Recognition of a bacterial 8-oxo-dGTP diphosphatase by a nanobody

The target is a bacterial 8-oxo-dGTP diphosphatase, an enzyme that breaks down an oxidized nucleotide before it can enter DNA.

Target sequence: MITVVAAIIRQDNTILLTRRKQGQWLAGYWEFPGSKLEDVETLQACLEREIHEELRLTVQAGDVVSTNIHTYDHATIRLVALETTIKEGSPVLTVHDDMAWVPVSRLLNYQLAPADIPVAQMLADR

Starting nanobody sequence: EVQLVESGGGLVQAGGSLRLSCAASGRAISRYIMGWFRQAPGKERTFVARIEGKDGTTYYADSVKGRFTISRDNAKNTVYLQMNSLKPEDTAIYYCAAVENLFHPKGKEYWGQGTQVTVSS

The target's site combines loop residues W25, L26 and D73 with a largely nonpolar strand surface formed by I2, V4, Y72 and I77. Charged residues, including R20, K36, E54 and D116, also line it. The starting binder surrounds W25 with side chains from its framework and all three complementarity-determining regions (CDRs), while CDR3 reaches onto the strands.

All structures and binding outcomes here are computed rather than measured. Each variant is made from, and compared with, the working design, meaning the best one so far.

The variant combining G56P in CDR2 and A97R in CDR3, modelled with the target, seems a weaker binder. G56 has no consistent contact beforehand, whereas A97 rests against the target's W25. The variant cannot be placed reliably on the target. A long, charged arginine may crowd the tryptophan, or proline may strain CDR2, but the two effects cannot be separated. Neither mutation is kept.

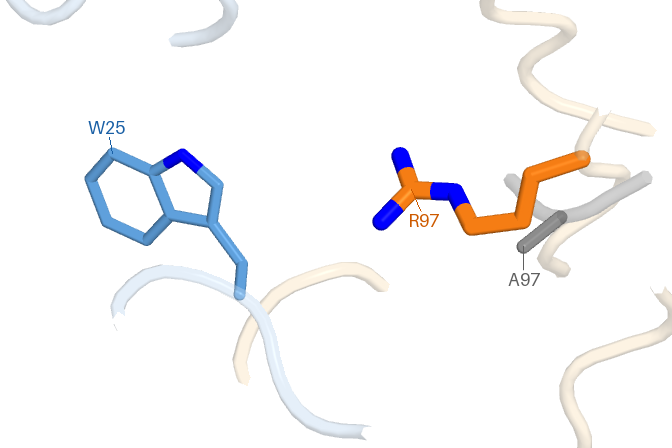
A97R beside the target's W25, with the old side chain in gray, the new one in orange and the target in blue. Here and below, any dashes link polar atoms that lie close in one sampled model; the text follows the consensus of the predictions, so the two can differ.

Applied to the working design, E52D is predicted to disfavor binding and is dropped. The CDR2 glutamate only grazes the target's Y72 and D73, and with aspartate the binder has no dependable placement. The mutation preserves charge and shortens the side chain, but such light contacts do not explain the loss.

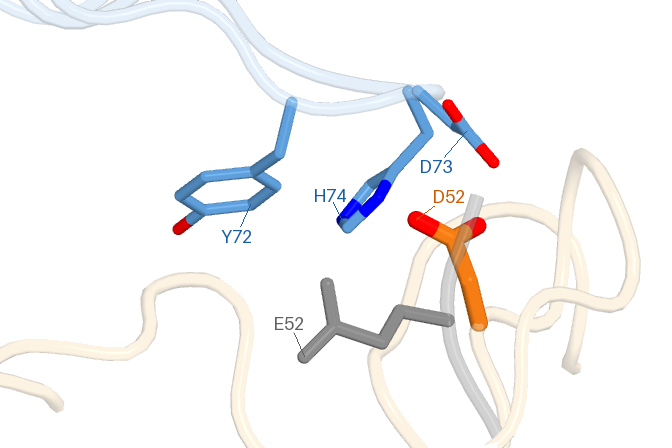
E52D near the target's Y72, D73 and H74, with the variant laid onto the earlier design's pose.

Relative to the working design, V99Y is expected to bind worse. This CDR3 valine lies against the target's W25, and with tyrosine the binding arrangement becomes uncertain. The space around the tryptophan, already shared by several binder residues, may be too tight for another ring. Valine stays.

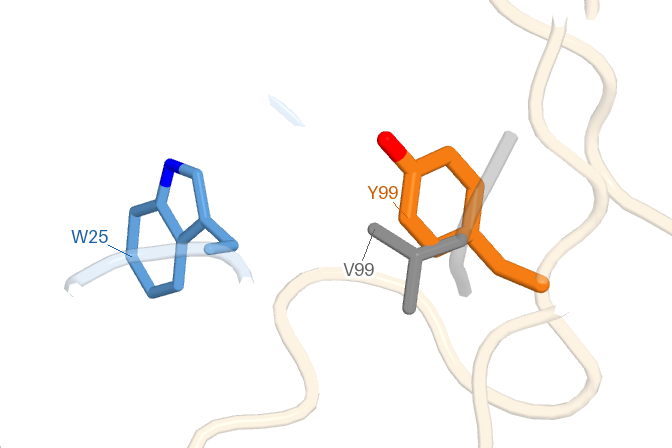
V99Y beside the target's W25.

Computationally, the binder carrying N101Y compares favorably with the working design. In CDR3, asparagine contacts the target's I77, while tyrosine retains that contact and extends to I2 and Y72. An aromatic ring plausibly covers this nonpolar strand surface better than a small polar amide does. The variant becomes the working design.

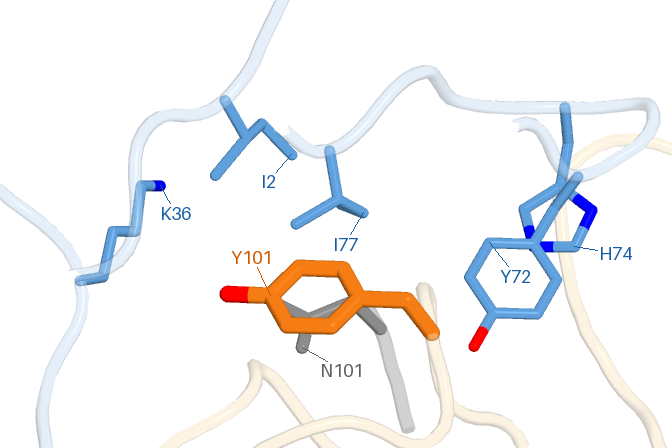
N101Y among the target's I2, K36, Y72, H74 and I77.

Modelled in the complex, the L102I variant appears to be a weaker binder. Either CDR3 residue lies against the target's W25 and L26 and forms a backbone hydrogen bond to R20. The binder's H104 and P105 even gain contacts, so the contacts do not account for the result. Isoleucine branches closer to the backbone, which may suit this loop less well. Leucine is retained.

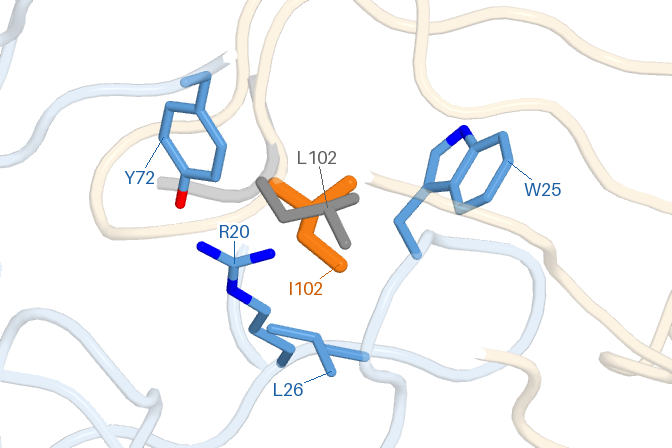
L102I with the target's R20, W25, L26 and Y72.

Applied together, D55G and E109D are predicted to favor binding. Position 55 in CDR2 skims the target's D73 before and after, while shortening residue 109 in CDR3 largely withdraws it from W25. The target's Y72 gains packing from the binder's I33 and a backbone hydrogen bond from L102, although the binder's K54 loses its packing against D73. Removing a negative charge near D73 may ease repulsion, and aspartate may fit better beside W25, but neither mutation can be credited alone. Both enter the working design.

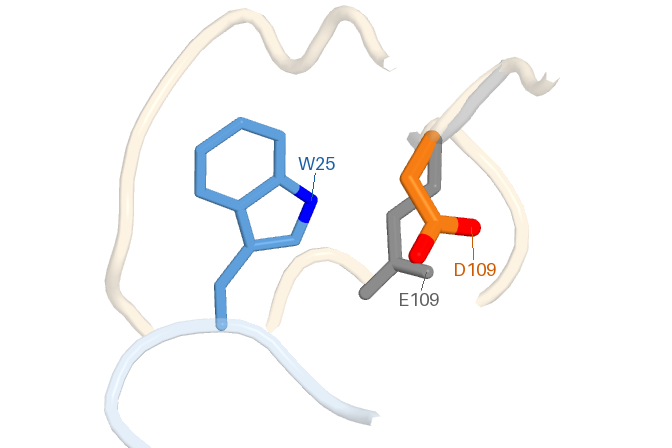
E109D beside the target's W25.

Relative to this updated working design, L102I is expected to bind worse. Packing against the target's W25 and L26 persists, as does the backbone hydrogen bond to R20, but the one to Y72 disappears. That loss cannot explain the earlier L102I result, so a preference for leucine's shape is the more consistent inference. Leucine again stays.

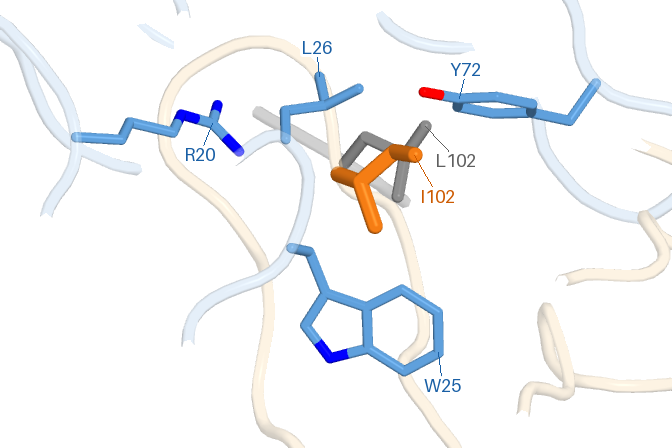
L102I in the updated design, with the target's R20, W25, L26 and Y72.

In the calculations, the binder carrying D109L compares very unfavorably with the working design and is discarded. Aspartate makes only glancing contact with the target's W25, and the leucine variant has no well-defined bound position. A nearby tryptophan evidently does not guarantee that a hydrophobic residue will help. The acidic side chain may instead support the conformation of CDR3.

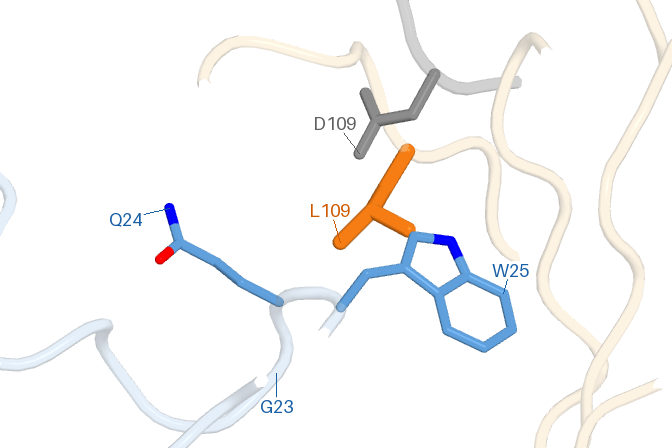
D109L near the target's G23, Q24 and W25.

The D109Y variant, modelled with the target, seems a much weaker binder. Tyrosine packs against the target's W25, which aspartate hardly reaches, but the binder's F103 loses contact with H70, and H104 with E31. A local gain may therefore come at the cost of displacing the rest of CDR3. Aspartate remains.

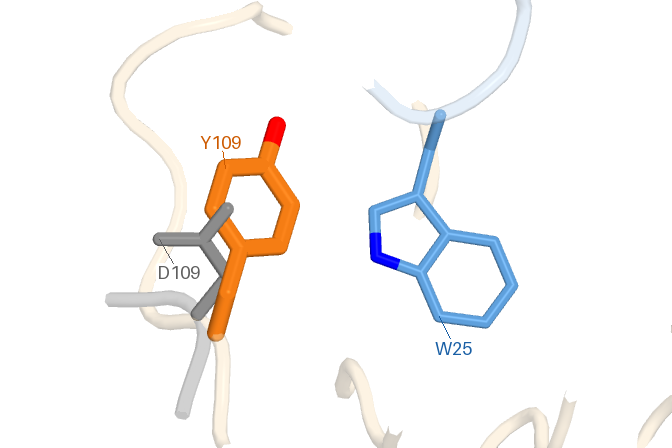
D109Y beside the target's W25.

Introduced into the working design, P105L is predicted to disfavor binding strongly. At this stage the CDR3 proline has no persistent target contact, whereas leucine reaches the target's R20, Q24, V95 and H96. Other contacts form too, but the binder's I33 leaves Y72, and framework residue R45 loses a hydrogen bond to the backbone of the target's G23. Changes so widely spread suggest that the binder shifts to accommodate leucine. The mutation is dropped.

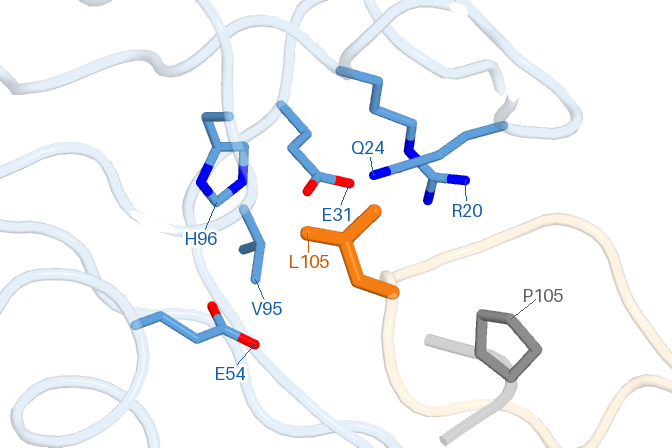
P105L near the target's R20, Q24, V95 and H96, with the old binder laid onto the new pose.

Compared with the working design, H104Y is expected to bind worse. The CDR3 histidine sits against the target's E31, P33 and G34 and hydrogen-bonds to the backbone of F32 and G34. Tyrosine covers more surface, including V4, S35 and L79, but loses the bond to G34. Exposed backbone may reward well-placed polar atoms more than added bulk. Histidine is kept.

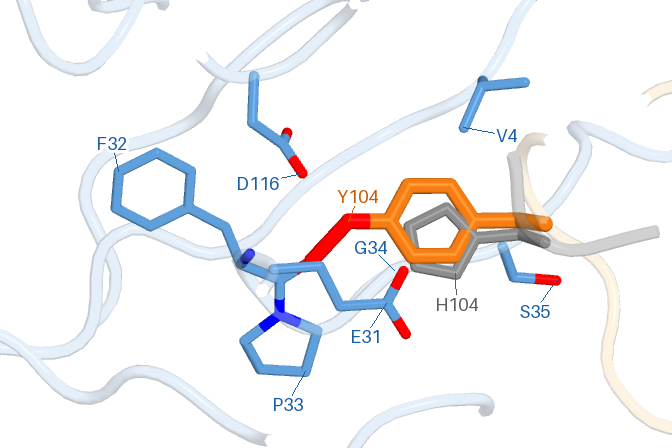
H104Y with the target's V4, E31 through S35, and D116.

Computationally, the binder carrying V99A and E100L fares far worse than the working design. Both mutations lie in CDR3. Alanine still meets the target's W25, while leucine gives up the backbone hydrogen bond that E100 makes to H74 and only brushes Y72 and A75. Thinner packing, the lost polar contact or both could be responsible. Neither mutation is carried forward.

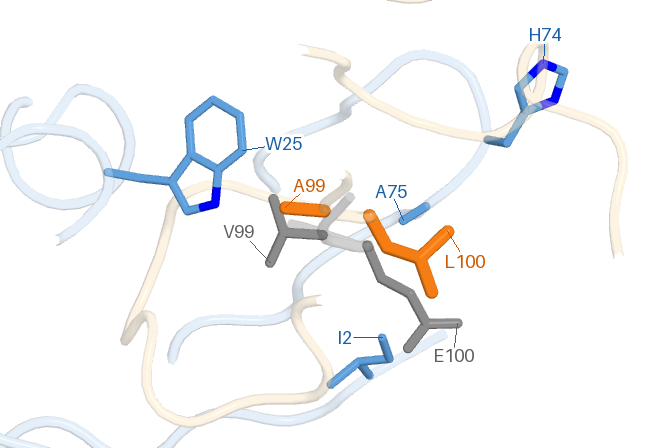
V99A and E100L with the target's I2, W25, H74 and A75.

Modelled in the complex, the P105V variant appears to bind much more weakly and is set aside. Unlike proline, valine contacts the target's K36, and other binder residues gain contacts with W25, A27 and Y29. However, the binder's I33 again parts from Y72, and hydrogen bonds from R45 to G23 and from L102 to R20 are lost. Like leucine, this branched hydrophobic residue seems to disturb how the whole binder sits.

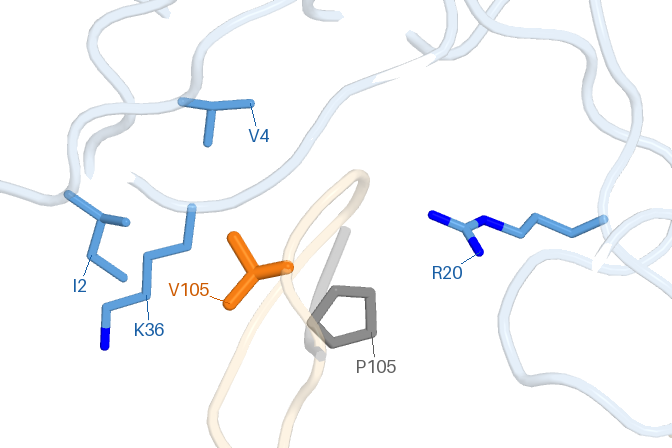
P105V with the target's I2, V4, R20 and K36.

Applied to the working design, T57P and P105S together are predicted to favor binding. Neither original residue has a lasting target contact. The new CDR2 proline lightly touches the target's D73, and serine just reaches R20. The binder's E52 now packs against Y72 and hydrogen-bonds to the backbone of D73, despite their like charges, while L102 loses its backbone bond to R20. Proline may set the shape of CDR2, or serine may relax CDR3 without adding bulk, but their contributions are unresolved. Both join the working design.

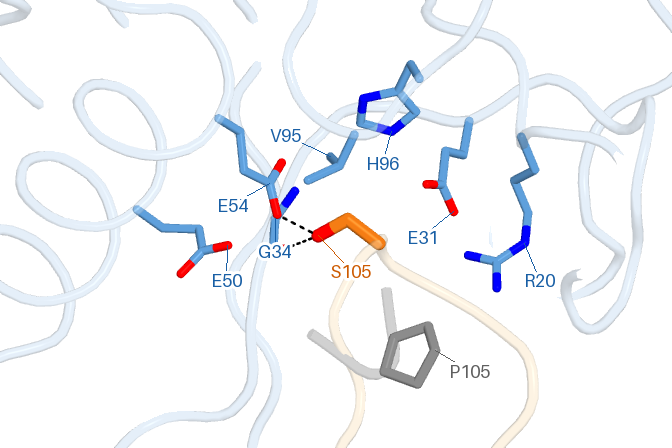
P105S near the target's R20, E31, E54 and V95, with the old binder laid onto the new pose.

Relative to the working design, the variant with F103Y and D109E is expected to bind worse. In CDR3, F103 nestles among the target's V4, H70, Y72, I77, L79 and A115, of which tyrosine retains only A115. Glutamate at 109 regains packing against W25, but the binder's E100 loses its salt bridge to K36, and Y101 loses contact with V4 and K36. A hydroxyl may be unwelcome in this mostly nonpolar pocket, although D109E could also contribute. Neither is kept.

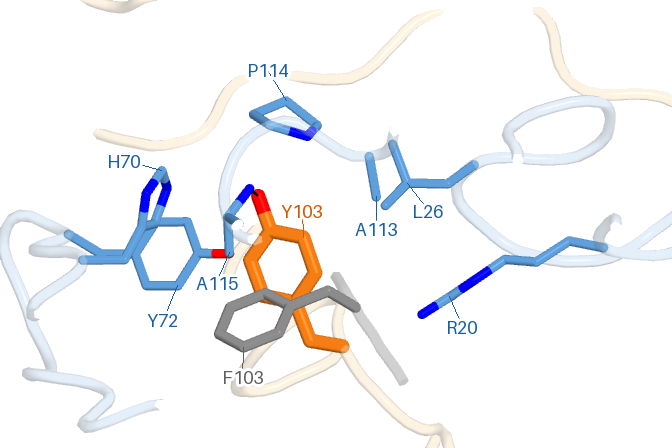
F103Y among the target's R20, L26, H70, Y72 and A113 through A115.

In the calculations, the binder carrying Y101W compares unfavorably with the working design. Tryptophan preserves contacts with the target's I2, K36, Y72 and I77 but misses V4. The binder's L102 recovers its backbone bond to R20, while E52 and G53 lose their hydrogen bonds to D73. The larger ring may fit the strands less well and nudge CDR2 away from the target. Tyrosine stays.

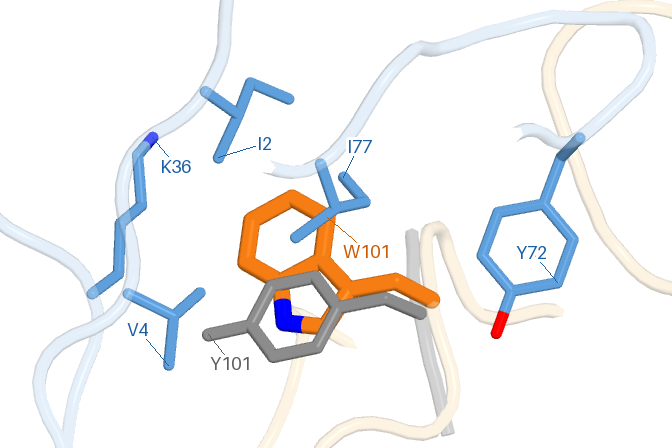
Y101W with the target's I2, V4, K36, Y72 and I77.

The best design overall carries D55G, T57P, N101Y, P105S and E109D. It is predicted to bind far better than the starting nanobody, and its interface is modelled with confidence.

Final sequence: EVQLVESGGGLVQAGGSLRLSCAASGRAISRYIMGWFRQAPGKERTFVARIEGKGGPTYYADSVKGRFTISRDNAKNTVYLQMNSLKPEDTAIYYCAAVEYLFHSKGKDYWGQGTQVTVSS

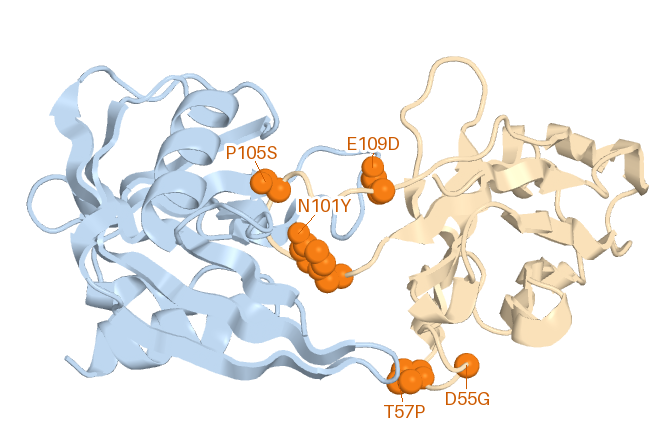
The final complex, with the target in pale blue, the binder in pale orange and side chains that differ from the start as orange spheres.

The predictions favor a binder that encloses the target's W25 without crowding it. The binder's I33, F37, R50, A97, V99 and L102 provide that enclosure, with compact side chains at 97 and 99 and leucine preferred over isoleucine at 102. Nearby, R45 holds the backbone of the target's G23. On the strands, the favored binder residues are tyrosine at 101, phenylalanine at 103 for the nonpolar pocket, and histidine at 104 for hydrogen bonding. Charge pairs complete the CDR3 interface, joining the binder's E100 to the target's K36, and K106 to E53.

Around the target's D73 and H74, the favored design relies on hydrogen bonds from the CDR2 backbone. It has glycine at 55 and proline at 57, along with a small polar serine at 105 and a short acidic aspartate at 109, although each of these entered as part of a pair. The predictions argue against larger rings at 99, 101 and 104, branched hydrophobic residues at 105, and leucine or tyrosine at 109. Several of these add local contacts yet lower predicted binding, so extra packing appears useful only when the rest of the interface can accommodate it.